# An antibody Fv against a CSD domain-containing protein

The target was a CSD domain-containing protein: MPTGTVKWFNTTKGYGFIAPEGGGSDVFVHISAVERSGLTGLADDQKVSFELAEGRDGRQMASDLKLL

The starting heavy and light chains, each numbered sequentially, were: VH: QVQLLESGGKLVKPGGSLRLSCAASGFTISDYLMIWIRQAPGKGLEWISYIFADLSVGIYADSLMGRFTISRDNAKNSLYLQMNSLRTEDTAVYYCARRKLQRNSKGESETFIDHWGQGTLVTVSS VL: DIVMTQSPLSLPVTPGEPASISCRSSQSLLDTNGKTYLEWYLQKPGQSPQLLIYLVSKRYSGVPDRFSGSGSGTDFTLKISRVEAEDAGVYYCMQMNIESITFGGGTKVEIK

Backbone model:
């Protein structure tokens, strides 16, 4: 299970980014994935676990989020 | 067959606003990641914004600092760029572009910009 | 933010001779999915840009095999094995990650 730390999340814009544990590129997360995970938003510096799902553009995005 | 036609470029004064349009034909615009890119006269290419295929979420170049908004109208099969607080350095040819997704023989996703429009000229001058 | 630096800025070439264009990124372009979204575009005089190479080294449909791309991490190269008159124009490298798209400054290839 990938894990990371929320870099920032903006509920007005409807998206944010997670810094993955172990480095690498930040992972995009859309508010719809946050809501499907039973959450209303993500706080800066919140540790999370997540799955990677491929969007229609072929890029991976966070899904199935859980607060750690 | 696949065509992208930008329109709406004209002369505007600094501080003004302008909406650019990009009419898509030969494909359904909501199936693709769509991009705005500009080129100032005699200069290189500069990315402005893109919008996800399956989400109404725009990502923007930091240099624009909230002055521009990308949007899509699926009923009109069109992409838009709303430009506010225009500056002389916004003078450029503005292109829309389509980012295609395909799968190779191994089933792996590949993506790239396969079509660009002809561009529309925006001139910002007093 | 990722900075893309191309060299040279201008490249006069005699027809039939090879050309090589360098593109360097300020950080690794390796994405979390193991792919590198580094692309090369050609803008011929008076035209919109056109795709040559995607995923570092894959030629787009219809692009002649005299064009080849290579590199990894932060260092990338476009080579033209035998330059033809129709290859004149400005070449741009481009990176895309989910946060941004960044172009190099361009390399103008001129036929002498």
């Amino acid at each position: 299970m990938p894990t990371g730390t929320v870099k920032w999340f903006n509920t007005t814009k409807g998206y944010g980014f997670i810094a993955p544990e172990g480095g690498g590129s930040d992972v995009f997360v859309h508010i719809s994935a946050v809501e499907r995970s039973g959450l209303t938003g993500l706080a800066d510096d919140q540790k999370v676990s997540f799955e990677l799902a491929e969007g229609r553009d072929g890029r991976q995005m966070a899904s199935d989020l859980k607060l750690l | 067959q696949v065509q992208l036609l930008e329109s709406g470029g004209k002369l505007v004064k600094p501080g003004g606003s302008l909406r650019l349009s990009c009419a898509a034909s030969g494909f359904t615009i909501s199936d693709y990641l769509m991009i705005w890119i500009r080129q100032a006269p005699g200069k290189g290419l500069e990315w402005i914004s893109y919008i996800f295929a399956d989400l109404s979420v725009g990502i923007y170049a930091d240099s624009l600092m909230g002055r521009f908004t990308i949007s899509r109208d699926n009923a009109k099969n069109s992409l838009y760029l709303q430009m506010n607080s225009l500056r002389t350095e916004d003078t450029a040819v503005y292109y829309c572009a389509r980012r295609k997704l395909q799968r190779n023989s191994k089933g792996e996703s590949e993506t790239f910009i396969d079509h660009w429009g002809q561009g529309t000229l925006v001139t910002v001058s007093s | 933010d990722i900075v893309m630096t191309q060299s040279p800025l201008s490249l006069p070439v005699t027809p039939g001779e090879p050309a090589s264009i360098s593109c360097r990124s300020s950080q690794s372009l390796l994405d979390t999915n193991g792919k590198t979204y580094l692309e090369w575009y050609l803008q011929k005089p008076g035209q919109s840009p056109q795709l040559l190479i995607y995923l570092v080294s894959k030629r787009y449909s219809g692009v002649p095999d005299r064009f080849s791309g290579s590199g990894s991490g932060t260092d990338f190269t476009l080579k033209i094995s035998r330059v033809e008159a129709e290859d004149a124009g400005v070449y741009y490298c481009m990176q895309m990650n989910i946060e941004s798209i960044t172009f190099g400054g361009g390399t103008k290839v001129e036929i002498k």

Every complex described here was modeled, and every outcome is a prediction from those models rather than a measurement.

## The heavy chain around target Asp57

The first variant, heavy T111N, ranked about level with its parent, the starting design. In CDR-H3, Thr111 had only grazed target Asp57, whereas the asparagine formed a hydrogen bond to that residue's backbone. A polar group gives up bonds to water when it joins an interface, which may explain why the new bond brought no clear benefit. The mutation was not kept.

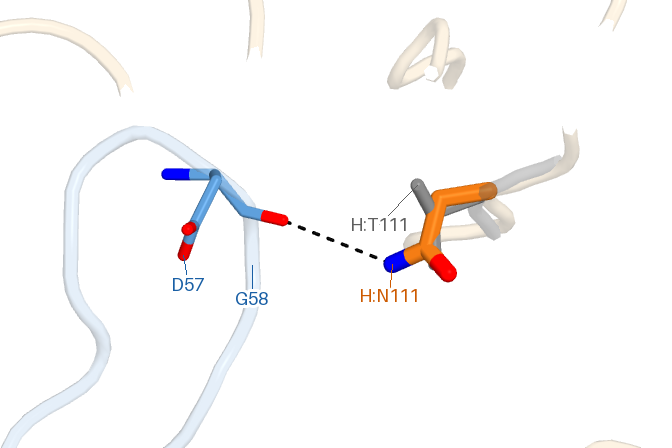
Heavy T111N near target Asp57 and Gly58, with the old side chain in gray, the new one in orange and target residues in blue. Here and below, any dashes link polar atoms that lie close in one sampled model; some don't hold up in repeat predictions, and the text doesn't count them.

Heavy L33N, in CDR-H1, lowered predicted affinity. The leucine had rested against target Asp57, but asparagine made only glancing contact with Asp57 and Arg56. Heavy Val57 and Leu101 also lost contacts, while the light chain gained some with target Arg59. Even beside an acidic residue, leucine's nonpolar bulk seemed more useful than an amide.

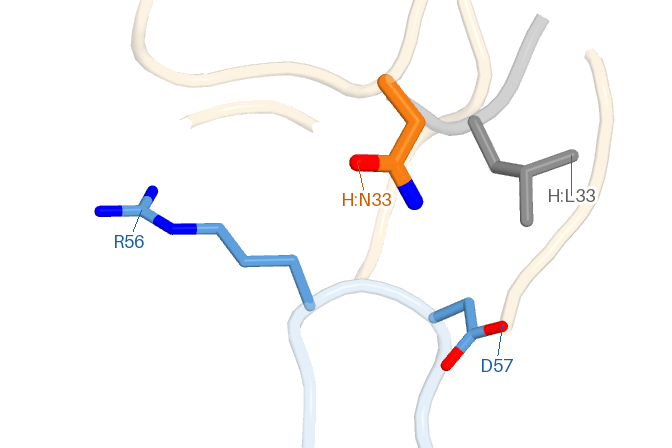
Heavy L33N beside target Arg56 and Asp57.

## CDR-H2 and the target's aromatic strands

A variant combining heavy F52V and V57L ranked far worse. In the parent, heavy Phe52 lay against target Phe28, Asp57 and Met61, and heavy Val57 against target Tyr15, Phe28 and His30. The variant could not be placed reliably on the target, so there were no new contacts to interpret. Losing a broad ring from this aromatic surface was a plausible cause, but the two mutations could not be separated.

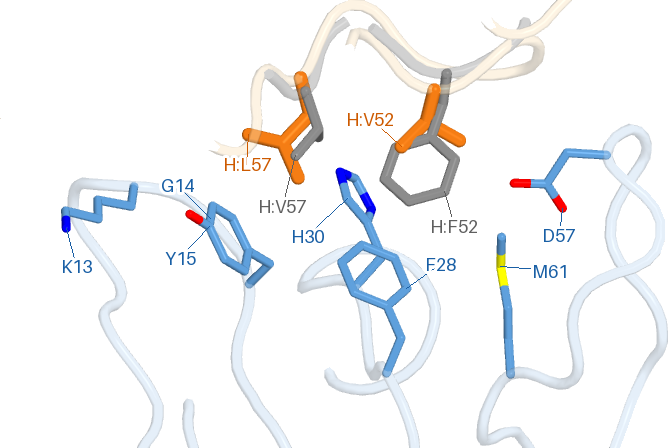
Heavy F52V and V57L with target residues including Tyr15, Phe28, His30, Asp57 and Met61.

With heavy V57I and light T32L, predicted affinity was higher, and this variant became the parent. Light Thr32 had touched target Ser25; the leucine instead met Pro20, Phe50 and Leu52, a nonpolar target patch well suited to it. Heavy Ile57 kept only target Tyr15 among valine's partners. Hydrogen bonds also appeared from the heavy Ala53 backbone to target Asp57, light Asn33 to target Gln60, and light Asn97 to target Ser25. Covering the patch may have helped, although the gain belonged to the pair.

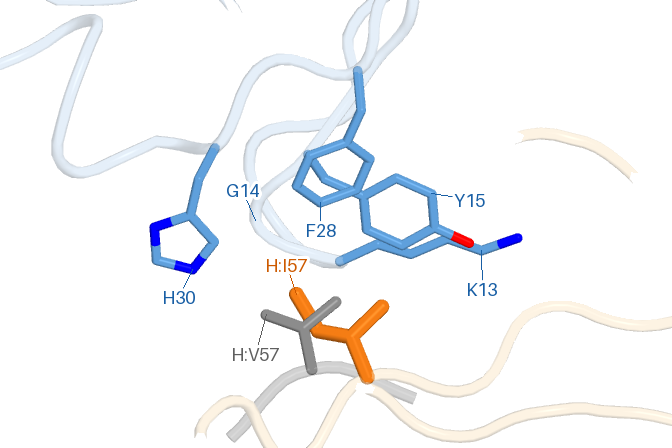
Heavy V57I near target Lys13, Gly14, Tyr15, Phe28 and His30.

Heavy F52L with light N97I ranked far below this new parent. Where heavy Phe52 had pressed against target Phe28, leucine only skimmed Phe28, Asp57 and Arg59. Light Ile97 stayed against target Ser25, but its side chain could not make asparagine's hydrogen bond. The bonds from heavy Ala53 and light Asn33 vanished too, though heavy Tyr50 gained one to target Arg59. Looser packing and lost polar contacts may both have contributed.

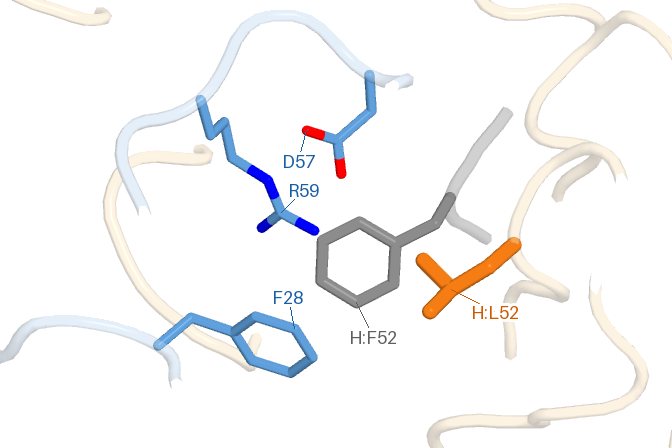
Heavy F52L with target Phe28, Asp57 and Arg59.

Pairing heavy F52E with light I98N gave lower predicted affinity. The glutamate gave up the contact with target Phe28 and put a negative charge near target Asp57, where repulsion was likely. Light Ile98 had lain against target Phe17, Phe28 and Arg59, whereas Asn98 offered a hydrogen bond from its backbone to Arg59. Both mutations removed nonpolar contact with the aromatic surface, so neither could take the blame alone.

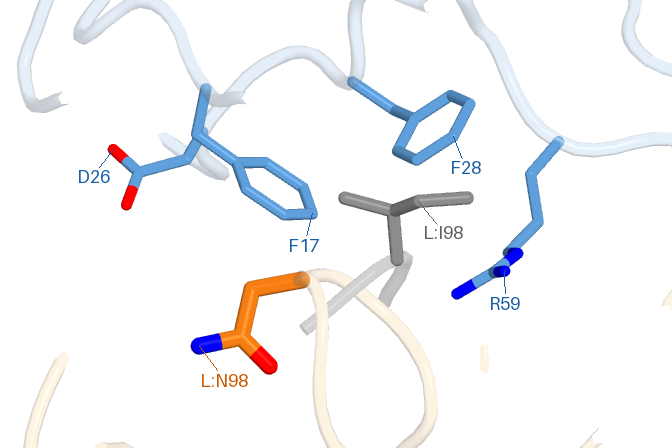
Light I98N near target Phe17, Asp26, Phe28 and Arg59.

The variant carrying heavy L55N and light N33Y ranked worse. Heavy Leu55 had touched target Phe28 and His30, and asparagine retained only His30. Light Tyr33 reached target Leu52 and stayed beside Gln60, but without the former hydrogen bond. Elsewhere, heavy Asp54 exchanged its salt bridge with target Arg56 for a bond to that residue's backbone, and light Leu32 left target Phe50. The cost may have been spread over both chains.

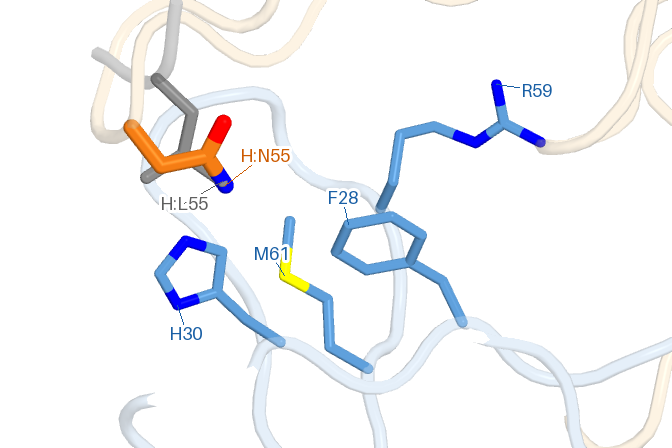
Heavy L55N with target Phe28, His30, Arg59 and Met61.

## CDR-L1 and CDR-H2

On its own, light D31Q raised predicted affinity and was carried forward. Light Asp31 had no stable target contact in the parent, and glutamine merely brushed target Ser25, so the local contacts did not explain the gain. Farther away, heavy Asp54 formed a salt bridge with target Arg59 while approaching the like-charged Asp57. Heavy Ile59 lost target Tyr15, and light Asn33 lost its hydrogen bond to target Gln60. The benefit may have come indirectly, through altered charge or seating of the Fv.

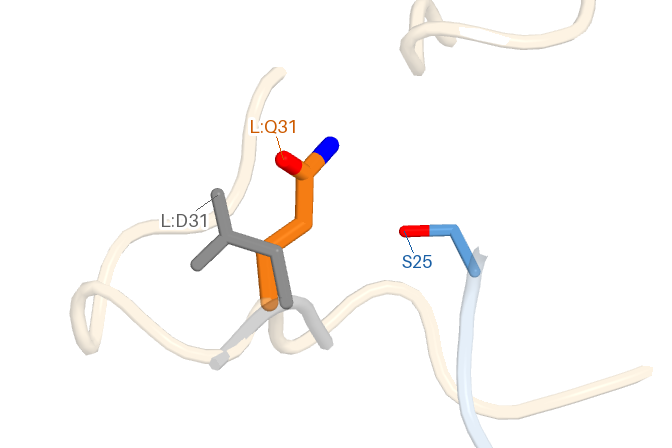
Light D31Q beside target Ser25.

The reversion heavy I57V ranked worse than the updated parent. Both side chains contacted target Tyr15 and Phe28, so the partners alone did not account for the difference. Isoleucine's extra carbon may have filled the space against those rings more fully. This single mutation showed that heavy Ile57 was favored in its own right, at least in this background.

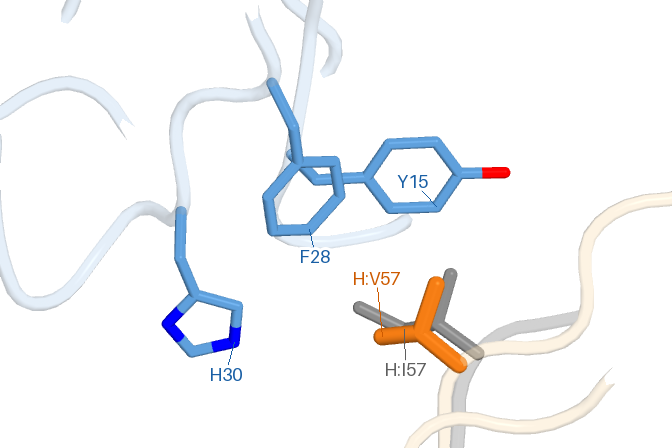
Heavy I57V near target Tyr15, Phe28 and His30.

Predicted affinity was far lower with heavy L55V and light N33Y. The shorter valine kept target His30 but lost Phe28, while light residue 33 shifted from target Gln60 to Leu52 and light Leu32 lost target Pro20. In both variants containing light Tyr33, the neighboring leucine gave up part of its patch, which suggested crowding by the ring. The tyrosine was never tested alone, however.

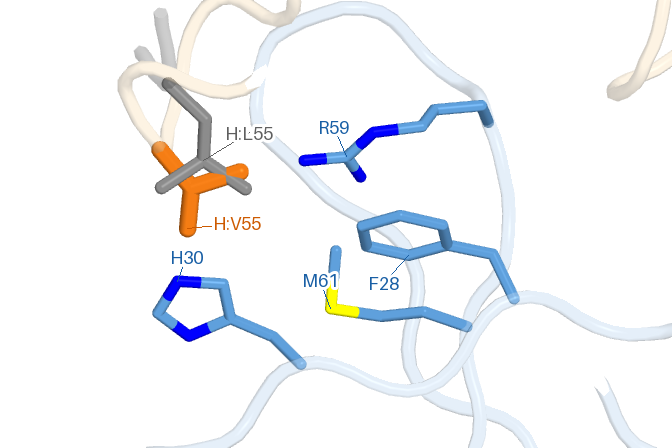
Heavy L55V with target Phe28, His30, Arg59 and Met61.

Heavy I57S and R103F together ranked far worse. Serine remained against target Tyr15 but no longer reached Phe28, in keeping with the apparent need for bulk there. In CDR-H3, Arg103 had formed a salt bridge with target Glu54, which the uncharged phenylalanine scarcely contacted. Heavy Ala53 also let go of target Asp57. New contacts from neighboring heavy residues to target Tyr15 evidently did not compensate.

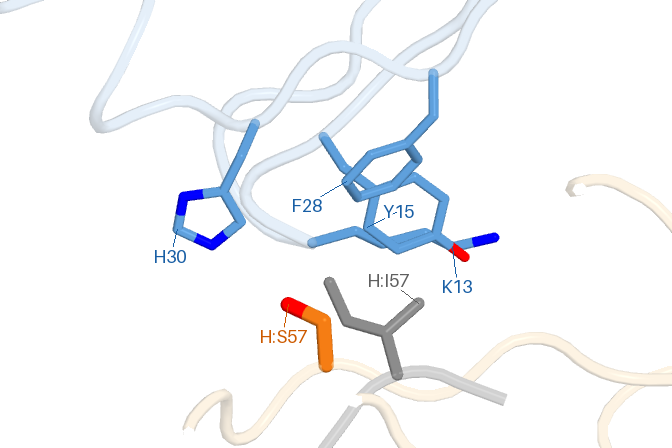
Heavy I57S near target Lys13, Tyr15, Phe28 and His30.

## The heavy loops along target Arg56 to Arg59

Combining heavy F52L with heavy L101A lowered predicted affinity. Here Leu52 kept the phenylalanine's partners, target Phe28 and Arg59, while Ala101 held target Asp57 but lost Gly58. Both mutations shrank a side chain, so the variant probably covered less surface. Touching the same residues does not mean that a leucine fits as closely as a flat ring.

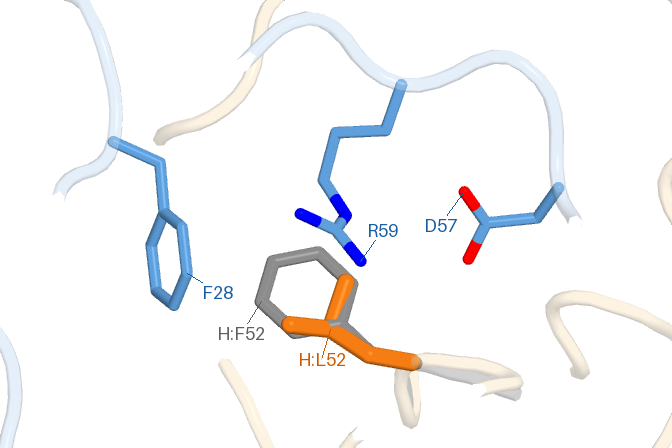
Heavy F52L beside target Phe28, Asp57 and Arg59.

The variant with heavy L33K and A53K ranked far worse than the parent. Heavy Lys33 preserved the contact with target Asp57 and added a salt bridge to it. Heavy Lys53 lay against target Arg56 and Asp57 and bonded to the Arg56 backbone, but alanine's backbone bond to Asp57 was gone, and heavy Ile57 lost target Phe28. The cost of pulling two lysines out of water, close to a positive arginine, may have outweighed the new attractions.

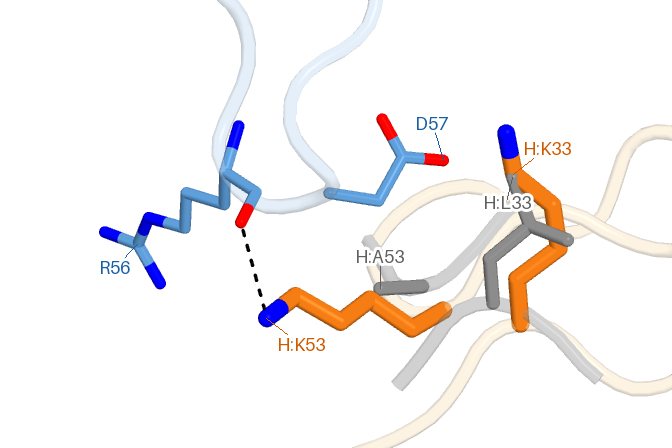
Heavy L33K and A53K with target Arg56 and Asp57.

For heavy A53T with heavy L101I, predicted affinity was lower. Ile101 met target Asp57 and Gly58 just as leucine had, but Thr53 lost alanine's backbone hydrogen bond and hardly reached Asp57. Target Arg59 also switched from heavy Phe52 and Asp54 to heavy Tyr50. Both larger residues tried at heavy position 53 thus lost the same bond, hinting at limited room, although each came with another mutation.

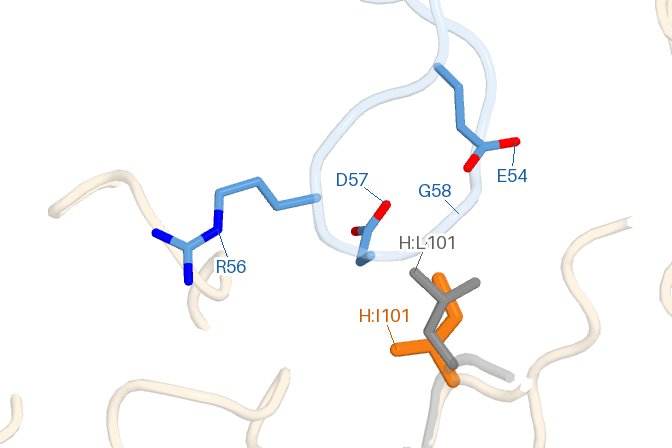
Heavy L101I near target Glu54, Arg56, Asp57 and Gly58.

## Contacts around target Phe17, Pro20 and His30

Heavy S56D with light I98A ranked better and became the parent. Neither serine nor aspartate at heavy position 56 made a lasting target contact. Light Ala98 kept target Phe17 but gave up isoleucine's contacts with Phe28 and Arg59, so the mutated sites offered no obvious explanation. Elsewhere, heavy Asp54 gained a hydrogen bond to the backbone of target Arg56, and heavy Ile59 returned to target Tyr15. Either mutation might have let CDR-H2 settle more favorably.

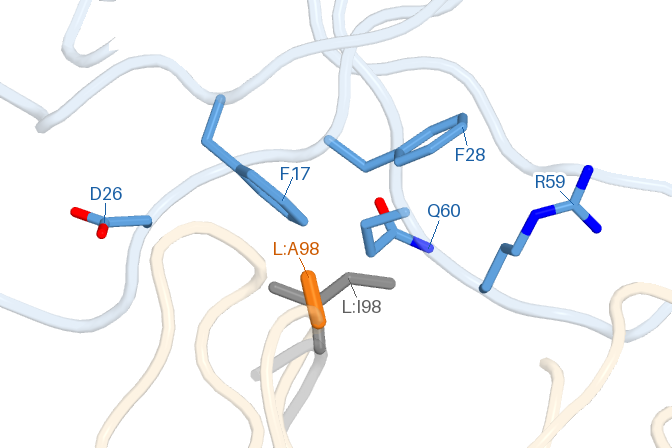
Light I98A with target Phe17, Asp26, Phe28, Arg59 and Gln60.

Light L32W gave far lower predicted affinity. Leucine had fitted against target Pro20, Phe50 and Leu52. Tryptophan kept Pro20 and Leu52 but traded Phe50 for Pro2, and light Asn33 came away from target Gln60. The large, rigid indole probably could not sit where leucine had, suggesting that shape mattered here as well as nonpolar character.

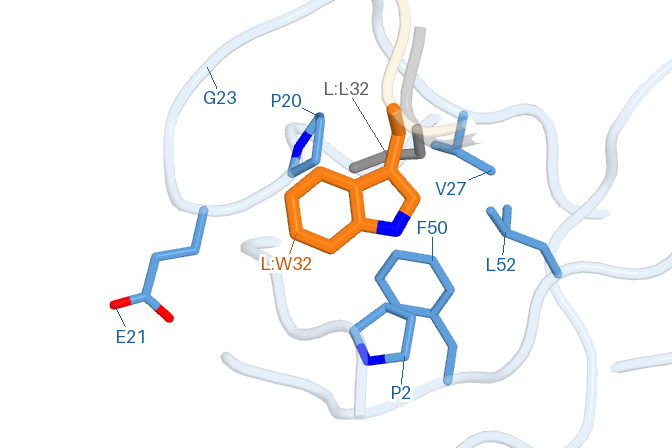
Light L32W among target residues including Pro2, Pro20, Phe50 and Leu52.

Heavy S30G and L55I left the ranking essentially unchanged, and the parent was retained. Glycine removed a marginal contact with target Arg56, while isoleucine kept target His30 and exchanged Phe28 for Met61. Heavy Asp54 also lost its bond to the target Arg56 backbone. Because heavy residue 55 could leave Phe28 without a clear penalty, that loss alone was unlikely to explain the earlier asparagine and valine variants.

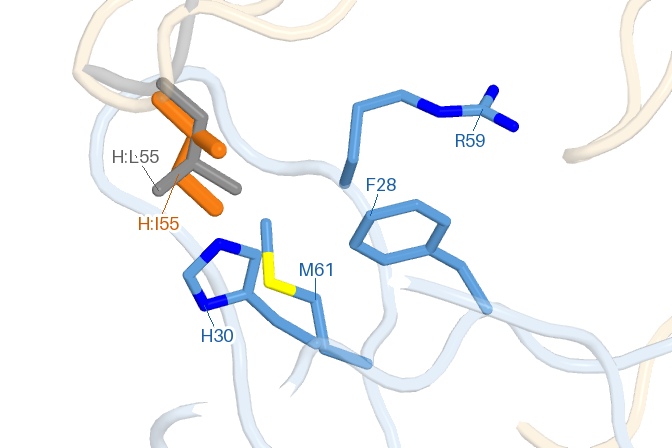
Heavy L55I near target Phe28, His30, Arg59 and Met61.

## The whole interface

The best design carried heavy S56D and V57I with light D31Q, T32L and I98A. It ranked far better than the starting Fv, and its interface was modeled with confidence.

Its sequence was: VH: QVQLLESGGKLVKPGGSLRLSCAASGFTISDYLMIWIRQAPGKGLEWISYIFADLDIGIYADSLMGRFTISRDNAKNSLYLQMNSLRTEDTAVYYCARRKLQRNSKGESETFIDHWGQGTLVTVSS VL: DIVMTQSPLSLPVTPGEPASISCRSSQSLLQLNGKTYLEWYLQKPGQSPQLLIYLVSKRYSGVPDRFSGSGSGTDFTLKISRVEAEDAGVYYCMQMNAESITFGGGTKVEIK

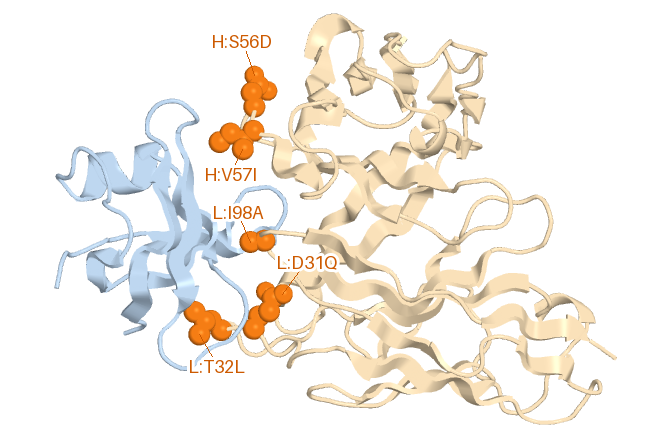
The final complex, with the target in pale blue, the binder in pale orange and side chains that differ from the start as orange spheres.

The predictions favored nonpolar cover for two target surfaces. Target Tyr15, Phe28 and His30 were met by CDR-H2, with phenylalanine at heavy 52, leucine or possibly isoleucine at heavy 55, and isoleucines at heavy 57 and 59. Target Pro20, Phe50 and Leu52 were met by leucine at light 32. Single mutations supported heavy Ile57 over valine, light Leu32 over tryptophan and light Gln31 over aspartate. Every variant replacing heavy Phe52 ranked worse, though each also carried a second mutation.

Around target Asp57, the favored design used uncharged heavy Leu33, Ala53 and Leu101, with a hydrogen bond from the alanine's backbone. Its salt bridges lay elsewhere, joining heavy Asp31 to target Arg56, heavy Arg103 to target Glu54, and light Glu99 to target Lys7; none was tested in isolation. The small light Ala98, against target Phe17, was favored together with heavy Asp56.

The predictions argued against shrinking heavy 52 or 57, placing asparagine at heavy 33, or putting tryptophan at light 32. Paired mutations also cautioned against lysines around target Asp57, an acid at heavy 52, tyrosine at light 33 and removal of heavy Arg103. Overall, they favored nonpolar side chains sized to their sites, and an added hydrogen bond or salt bridge was no guarantee of higher predicted affinity.